# Side-chain swaps in a minibinder against a Sporosarcina regulator of nitrate reduction

Target, the regulator or possibly one domain of it: MKGQQSFNFQSAIEQLRETFQLDFVGLALVDISKKRHELKWRYVSGNLSTRYRRIVLQSGRGVAGLVFKMGKPIMIENVEAQLDPQDLYNHPIVLFEKLKSFGAMPLFQGDHVQGVLLIGYRKSNKMTEETFEQFKQAIGKQFGPFYLKERMKDDVIEQ

Starting binder, 65 residues: MTAEERRERLFRLLVEDLGYDPEIVREFLERFFGDEDDPVTEEEVEDAYEFRKEMQEVYRARRGR

Computed backbone of the complex, before any changes:
């Protein structure tokens, strides 16, 4: 065991959930031992079940998979209005956690997305563009070892 | 009621009552509820059905004007 402090992801998402009165917070991370661009939900708070452990989040599949692939946040203000009921298979976390509004944001290490932070409510229209922007601002530039935006080399390249 | 019987009931509720694609539902149930060491519970059947039923009711209300 190392003597260095590491970021406590579980405590961080629990504090986020309490501070913003979220119904659910999930943190999906790339499994370093895997060769594919797949993520697993590694830390959750407010979950209704343990079924999240069986989810393999694939790049480009569902909202969270799109956030991972595109590196851009996505917010769904109303699941019933914005997601096709037949397409919920691509959103198993939404089904298991009964989410009705949520936001998902990418977590960067350098220029690569290494995780997805999902925050949500079990009521429609409770996650809004303004609320989601407030969450992003409150987290700031960094979530533990990750950044909320791609880190560019612009200041080195073009002087 | 056995875990197998609960899965079959959920299948019928999702497919026959709510009209979801049977092949998609079958794959979903096998992936998430097919482990004999982690059987689907009655609460999970009810929760899954009620959540999807609520989504359909919202959809119908938006159309039913």
């Amino acid at each position: 065991m190392k003597g260095q402090q590491s970021f406590n992801f579980q405590s961080a998402i629990e504090q986020l959930r309490e501070t913003f009165q979220l119904d659910f917070v999930g943190l999906a991370l790339v499994d370093i031992s895997k060769k594919r661009h797949e993520l697993k939900w590694r830390y959750v708070s407010g979950n209704l079940s343990t079924r999240y452990r069986r989810i393999v989040l694939q790049s480009g599949r569902g909202v969270a998979g799109l956030v991972f692939k595109m590196g851009k946040p996505i917010m769904i203000e109303n699941v019933e209005a914005q997601l096709d009921p037949q397409d919920l298979y691509n959103h198993p976390i939404v089904l298991f956690e009964k989410l009705k509004s949520f936001g998902a944001m990418p977590l960067f290490q350098g220029d690569h997305v290494q995780g997805v932070l999902l925050i949500g409510y079990r009521k429609s229209n409770k996650m809004t563009e303004e609320t989601f922007e407030q969450f992003k601002q409150a987290i700031g530039k960094q979530f533990g070892p990750f950044y909320l935006k791609e880190r560019m080399k612009d200041d080195v390249i073009e002087q | 009621m056995t875990a197998e019987e609960r899965r079959e009931r959920l299948f019928r509720l999702l497919v026959e009552d709510l009209g979801y694609d049977p092949e998609i539902v079958r794959e979903f149930l096998e992936r998430f509820f097919g482990d004999e060491d982690d059987p689907v519970t009655e609460e999970e059947v009810e929760d899954a059905y009620e959540f999807r039923k609520e989504m359909q009711e919202v959809y119908r209300a938006r159309r039913g004007r």

The site on the target combined a hydrophobic patch (Ile55, Pro92, Leu95 and Phe96) with basic residues (Arg51, Arg54, Lys98 and Lys100) and a helix-and-loop stretch from Val79 to Tyr89. The binder met it with its second and third helices and nearby loops. All structures and binding effects here are computed predictions, not experimental measurements.

Every swap was made in the binder. Each design was built on and compared with the baseline, the best sequence up to that point.

## Design 1: Asp47Asn

Asp47, in helix 3, formed a salt bridge with target Lys98. Replacing it with asparagine was predicted to be neutral, and the baseline stayed. The amide still lay against Lys98 and hydrogen-bonded to it, which suggests that a charge was not essential here.

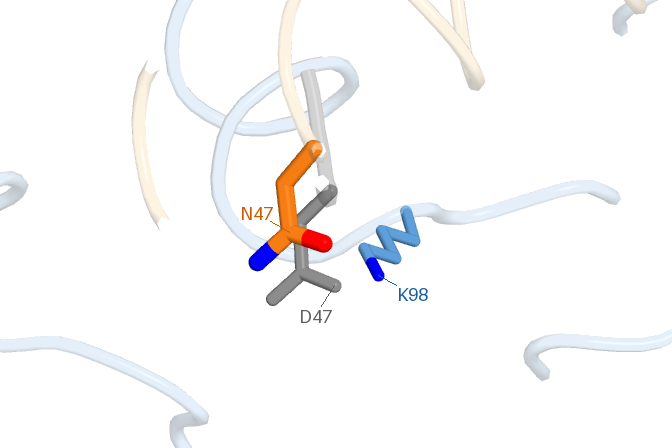
Asp47Asn beside target Lys98, with the old side chain in gray, the new one in orange and target residues in blue. In every panel, a dashed line is a polar contact in that particular model; some don't hold up in repeat predictions, and the text doesn't count them.

## Design 2: Ile24Lys/Phe28Met/Phe32Leu/Asp47Val

In helix 2, Ile24 touched target Tyr89, Phe28 touched Tyr89, Leu95 and Phe96, and Phe32 lay against Arg54, Ile55, Pro92 and Phe96. Asp47 paired with target Lys98. The four swaps were predicted to weaken binding and were dropped. No reliable binding geometry emerged. Losing two aromatic rings may have loosened the hydrophobic contact, but no single swap could be blamed.

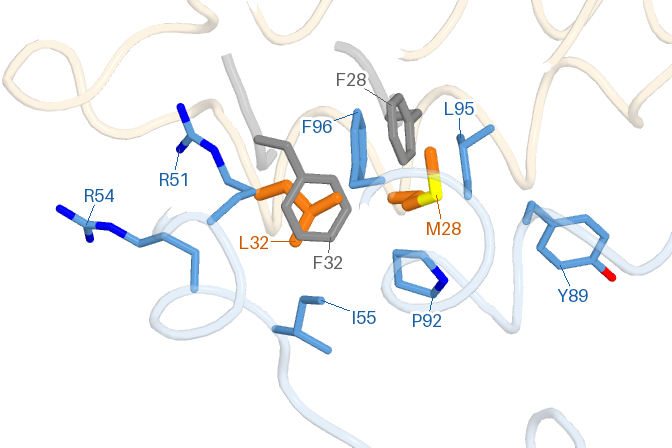
Phe32Leu and Phe28Met near target Arg54, Ile55, Tyr89, Pro92, Leu95 and Phe96.

## Design 3: Phe32Tyr

Besides its side-chain packing, Phe32 made a backbone hydrogen bond to target Arg51. Adding a hydroxyl to its ring was predicted to be tolerated, with no gain over the baseline. Tyrosine kept all the same partners, probably because it preserved the flat aromatic surface.

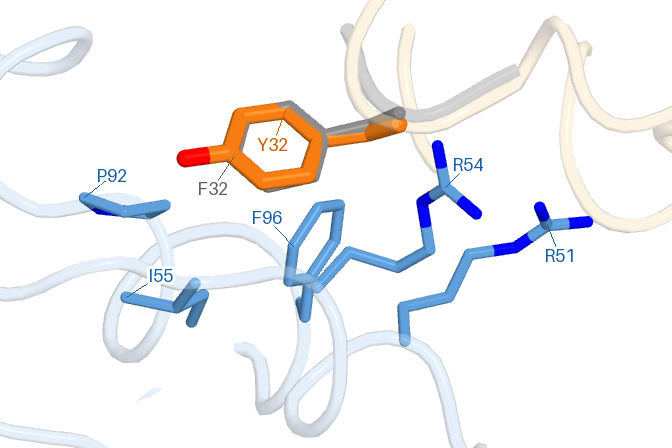
Phe32Tyr among target Arg51, Arg54, Ile55, Pro92 and Phe96.

## Design 4: Ile24Met/Phe28Ile/Phe33Asp/Met55Tyr

Ile24 and Phe28 shared target Tyr89, with Phe28 also reaching Leu95 and Phe96. Phe33 rested on target Arg51, and Met55 in helix 3 on Val79, Glu80, Pro85 and Leu88. This combination was predicted to be severely damaging and was discarded. The binder could not be placed with confidence. Disturbing both helices at once may have been too much, though the cause remained unresolved.

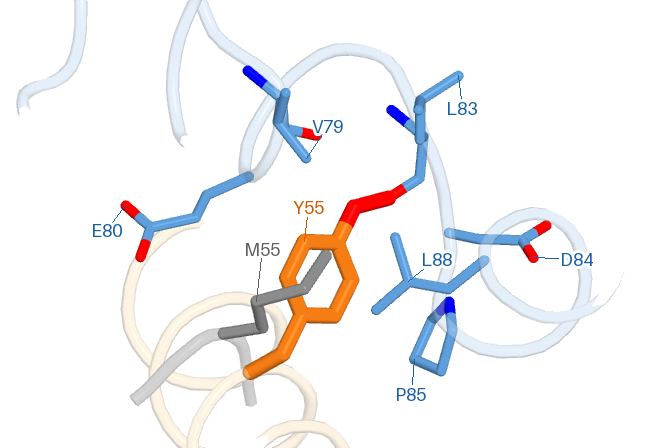
Met55Tyr beside target Val79, Glu80, Pro85 and Leu88.

## Design 5: Phe32Asn

Here a small amide replaced the ring that covered target Ile55, Pro92 and Phe96. The design underperformed the baseline in silico by a wide margin, and its position on the target became uncertain. Since tyrosine had been tolerated, the likely requirement was a large ring able to shield this nonpolar patch from water.

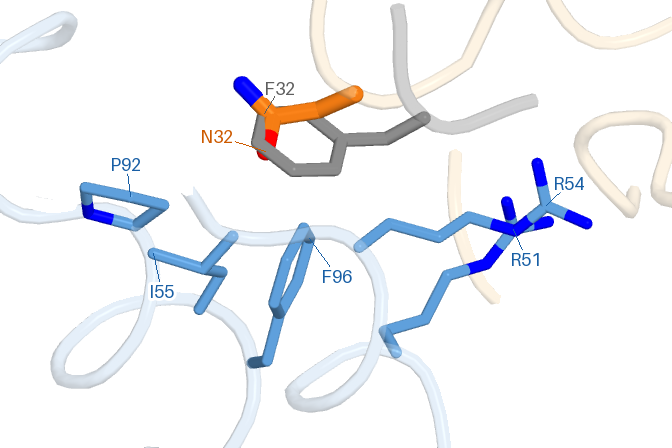
Phe32Asn with target Arg51, Arg54, Ile55, Pro92 and Phe96.

## Design 6: Arg62Leu

Arg62, near the end of helix 3, touched only target Ala81. Leucine in its place was predicted to be strongly deleterious, so arginine stayed. No dependable complex was obtained, and one small contact did not explain so large an effect. The positive charge may have mattered near target Glu80.

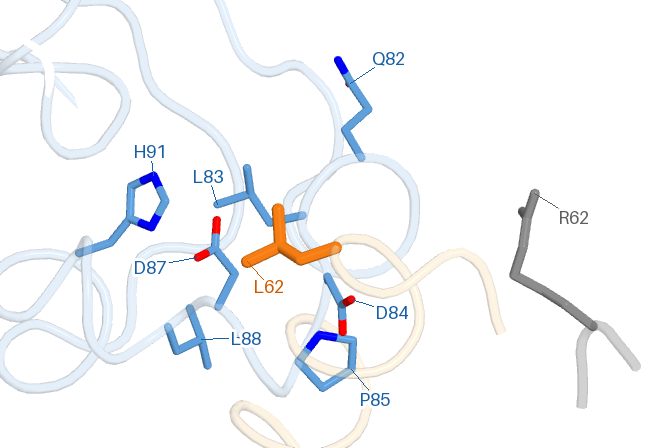
Arg62Leu, laid onto the earlier design's pose, near target residues Gln82 to Pro85, Asp87, Leu88 and His91.

## Design 7: Met55Gln

Met55 lay against target Val79, Glu80, Pro85 and Leu88. Glutamine was predicted to strengthen binding, and this design became the baseline. Gln55 kept Glu80 and Pro85, gave up the other two contacts and hydrogen-bonded to the backbone of target Leu83. Binder Gln56 also reached Pro85. A polar tip on a side chain of similar length probably suited the exposed backbone of this part of the target.

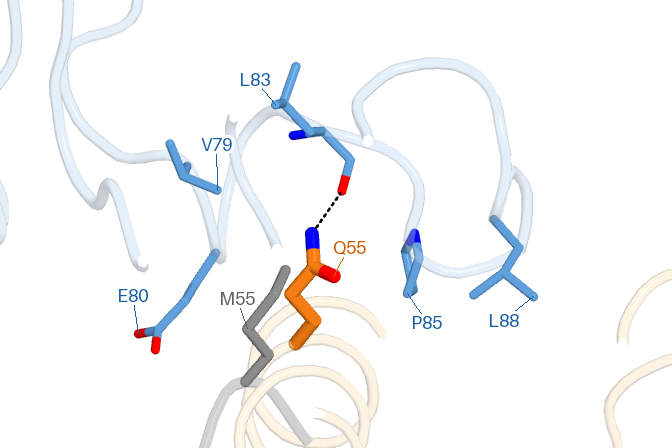
Met55Gln with target Val79, Glu80, Leu83, Pro85 and Leu88.

## Design 8: Phe32Gln/Asp38Leu/Phe51Thr/Gln56Met

Phe32 covered the hydrophobic patch, and Asp38, in a loop, formed a salt bridge with target Arg51. Phe51 touched target Val94 and Leu95, and Gln56 touched Pro85. Together the swaps were predicted to weaken binding greatly and were rejected. The model gave no trustworthy arrangement of the chains. An amide at position 32 recalled design 5, although losing the acid or the second ring could also have contributed.

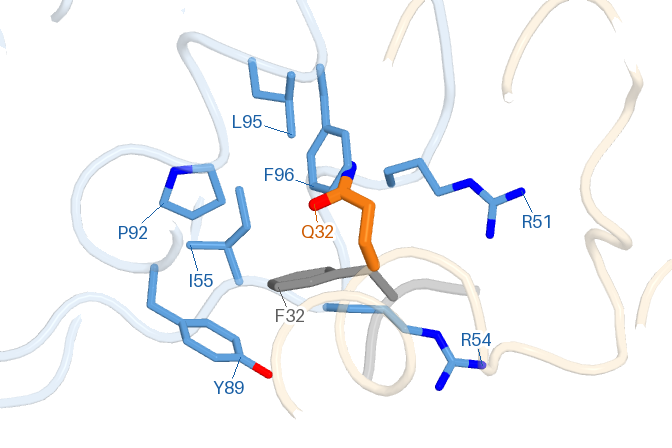
Phe32Gln, laid onto the earlier design's pose, near target Arg51, Arg54, Ile55, Pro92 and Phe96.

## Design 9: Tyr20Phe/Phe51Tyr

Tyr20, in a loop, touched target Pro85 and Gln86 and hydrogen-bonded to the Pro85 backbone. Phe51 sat on target Val94 and Leu95. The pair was predicted to be deleterious and was not kept. Phe20 retained the packing without the hydrogen bond. Tyr51 exchanged Val94 for Lys98 and bonded to the backbone of target Leu99, while binder Glu27 and Gln56 lost their contacts. This design alone could not separate the two effects.

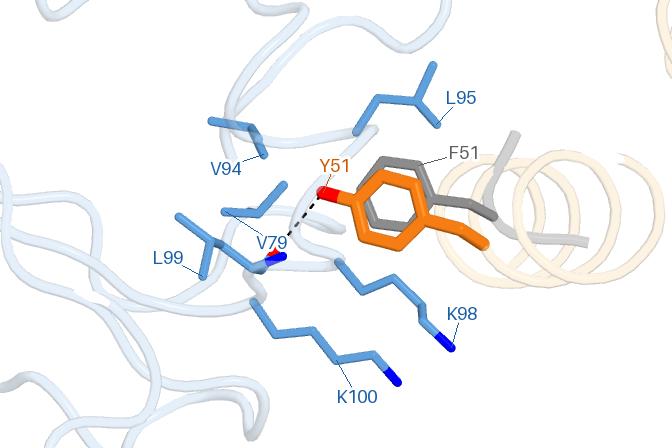
Phe51Tyr near target Val94, Leu95, Lys98, Leu99 and Lys100.

## Design 10: Phe51Tyr

The ring on target Val94 and Leu95 was now changed by itself. It too underperformed in silico, leaving the baseline unchanged. Tyr51 again left Val94, touched Leu95 and Lys98 and bonded to the Leu99 backbone, and binder Asp38 gained a salt bridge with target Arg54. The contacts offered no clear explanation, but new polar bonds evidently did not guarantee a predicted gain.

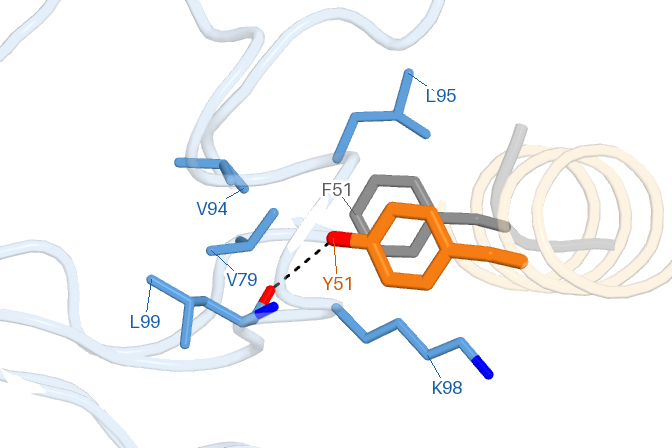
Phe51Tyr with target Val79, Val94, Leu95, Lys98 and Leu99.

## Design 11: Tyr20Phe

This swap removed only the hydroxyl that bonded to the backbone of target Pro85. It was predicted to be neutral and was not adopted. Phe20 touched target Pro85, Gln86 and now Leu88, so extra packing may have offset the missing bond. That pointed to Phe51Tyr as the main liability in design 9.

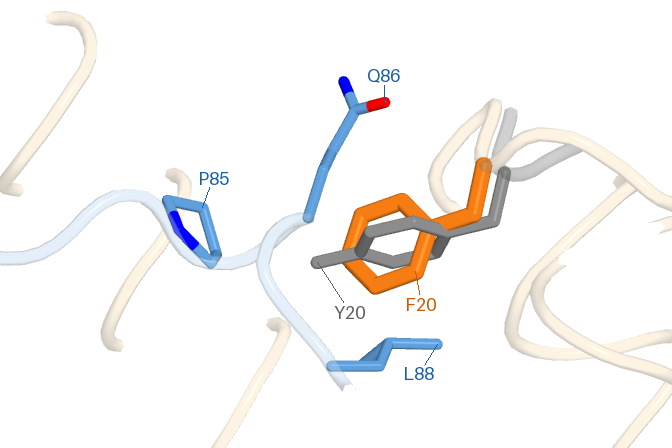
Tyr20Phe against target Pro85, Gln86 and Leu88.

## Design 12: Phe33Asp/Val58Phe

Phe33 contacted target Arg51 and Phe96, while Val58 in helix 3 contacted Glu80 and Ala81. The prediction was that the pair would be highly damaging, and it was set aside. No well-defined docking remained. Aspartate may have been a poor neighbor for Phe96, or the larger ring at position 58 may have crowded the target.

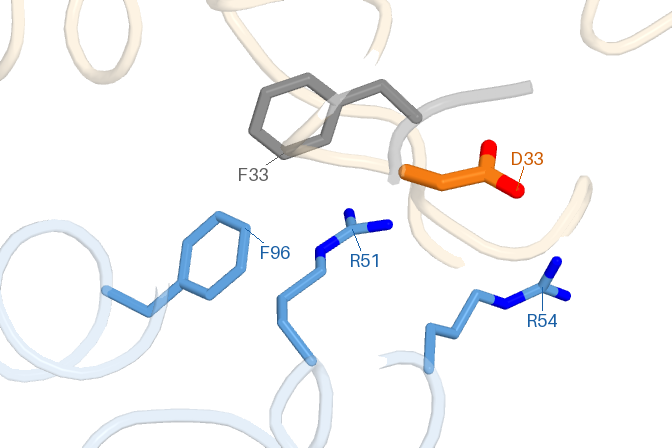
Phe33Asp, laid onto the earlier design's pose, beside target Arg51, Arg54 and Phe96.

## Design 13: Tyr20Phe/Glu36Pro/Arg52Glu/Val58Ala

Tyr20 lay on target Pro85 and Gln86, and Glu36, in a loop, had no consistent partner. Arg52 in helix 3 touched target Leu88 and bonded to its backbone, while Val58 touched Glu80 and Ala81. This set was predicted to be advantageous, and all four swaps entered the baseline.

Phe20 added target Tyr89, Glu52 touched Leu88 and Leu95, and Ala58 kept only Glu80. Pro36 made no lasting contact, and Gln55 lost its bond to target Leu83. Proline may have stiffened the loop, or the altered side chains may have let helix 3 settle better. No swap could be credited alone.

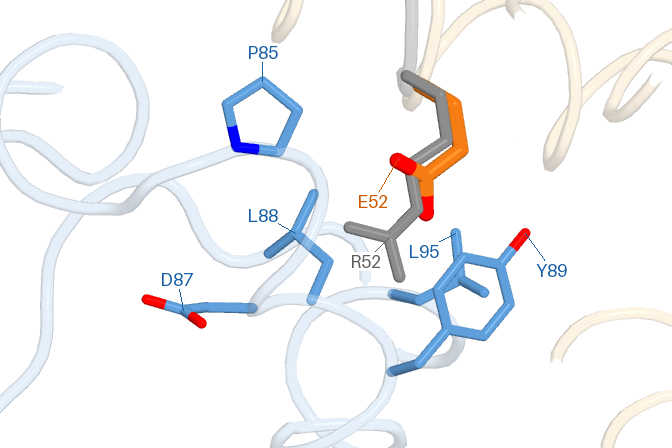
Arg52Glu near target Pro85, Asp87, Leu88, Tyr89 and Leu95.

## Design 14: Glu44Gln/Glu52Gly

Both glutamates lay in helix 3, Glu44 paired with target Arg51 and Glu52 against Leu88 and Leu95. Replacing them was predicted to weaken binding sharply, so both were retained. The variant had no convincing bound position. Glutamine cannot form the salt bridge, and glycine removes packing and tends to destabilize helices, so either could have been responsible.

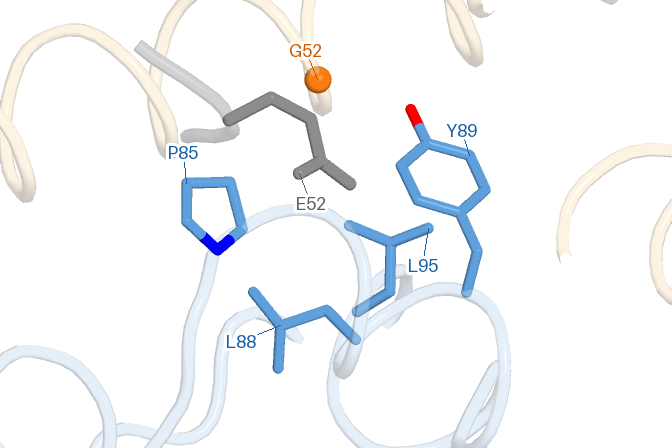
Glu52Gly with target Pro85, Leu88, Tyr89 and Leu95.

## Design 15: Phe51Gln/Gln55Tyr

Phe51 touched target Val94, Leu95 and Lys98, and Gln55 touched Glu80, Pro85 and Leu88. The double swap was predicted to be very deleterious and was discarded. Gln51 lost Val94, and Tyr55 exchanged Leu88 for Val79. Binder Glu54 lost its salt bridge with target Lys100, and Arg62 its bond to the Ala81 backbone. Moving the aromatic bulk one turn along helix 3 may have disturbed its fit.

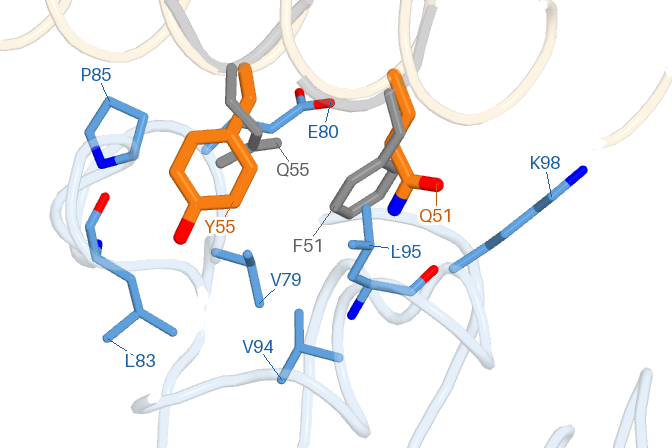
Gln55Tyr and Phe51Gln near target Val79, Glu80, Pro85, Val94, Leu95 and Lys98.

## Design 16: Asp47Asn/Phe51Tyr

Asp47 was salt-bridged to target Lys98, and Phe51 touched that lysine along with Val94 and Leu95. This design outperformed the baseline in silico and replaced it.

Asn47 stayed against Lys98, whose salt bridge now came from binder Glu50. Tyr51 touched target Leu95, Lys98, Leu99 and Lys100 and bonded to the Leu99 backbone. Binder Asp21 gained a backbone hydrogen bond to target Gln86, while Phe28, Gln56 and Tyr59 each lost a contact.

On earlier baselines, Asp47Asn alone had been neutral and Phe51Tyr deleterious in the predictions, despite the same Leu99 bond. The gain therefore seemed to depend on context, either the pairing itself or the swaps adopted in design 13.

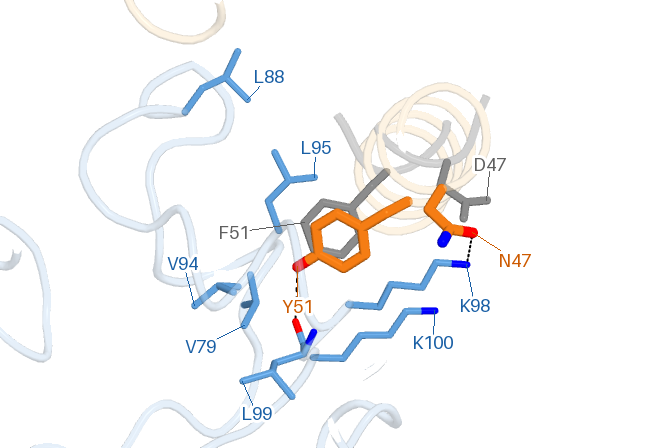
Phe51Tyr and Asp47Asn with target Val94, Leu95, Lys98, Leu99 and Lys100.

## Design 17: Glu43Gln/Ala48Ile

In helix 3, Glu43 had no regular target partner, and Ala48 only grazed target Leu95. The swaps were predicted to be tolerated but brought no advantage and were not kept. Ile48 reached target Leu95 and Phe96, but Tyr51 and Gln55 lost Lys100, and Asp21 lost its bond to Gln86. The gains and losses may have canceled.

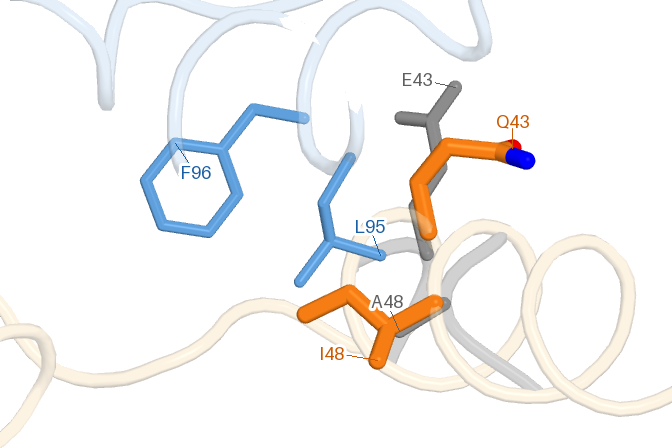
Ala48Ile and Glu43Gln, shown with target Leu95 and Phe96.

## Design 18: Phe20Leu/Ile24Val/Asp38Glu/Glu52Lys

Phe20 and Ile24 both touched target Gln86 and Leu88, with Phe20 also on Pro85. Asp38 paired with target Arg51 and Arg54, and Glu52 touched Leu95. The combination was predicted to be severely damaging, and the baseline stood.

Leu20 only brushed the target, Val24 shifted to Tyr89, and Glu38 lost both salt bridges despite keeping its charge. Lys52 moved to target Leu88 and the Pro85 backbone, and binder Glu54 came close to the like-charged target Glu80. Thinner packing and poorer charge pairing probably both contributed.

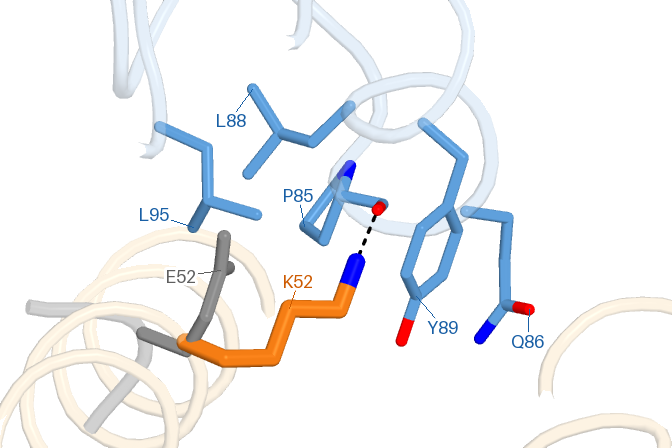
Glu52Lys near target Pro85, Gln86, Leu88, Tyr89 and Leu95.

## The resulting binder

Design 16 was the best overall, carrying Tyr20Phe/Glu36Pro/Asp47Asn/Phe51Tyr/Arg52Glu/Met55Gln/Val58Ala. It far outperformed the starting binder in silico, and its interface was predicted with confidence.

Final sequence: MTAEERRERLFRLLVEDLGFDPEIVREFLERFFGDPDDPVTEEEVENAYEYEKEQQEAYRARRGR

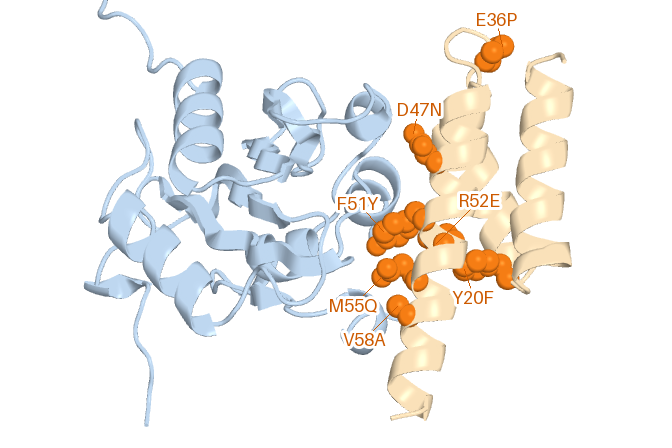
The whole final complex, with the target in pale blue, the binder in pale orange and side chains that differ from the start as orange spheres.

## What this target wants from a binder

The predictions favored aromatic cover for the target's nonpolar surface. The clearest case was binder position 32, over target Ile55, Pro92 and Phe96, where phenylalanine or tyrosine served and asparagine did not. Phe28 and Phe33 extended that cover, and either ring at position 20 suited target Pro85 and Gln86.

Around this core, the favored design set acids against the target's basic residues: Asp35, Asp38 and Glu44 at Arg51 and Arg54, Glu50 at Lys98, and Glu54 at Lys100. Binder Arg62 paired with target Glu80. Elsewhere on helix 3, the predictions preferred glutamine to methionine at position 55 and an aromatic ring at 51, with tyrosine favored only alongside Asn47 and the earlier swaps.

The predictions argued most directly against a small polar residue at position 32 and leucine at 62. Removing the rings at 28, 33 or 51, adding one at 55 or 58, and replacing Asp38, Glu44 or Glu52 also accompanied predicted losses, but only in combination with other swaps, so those cautions are less certain.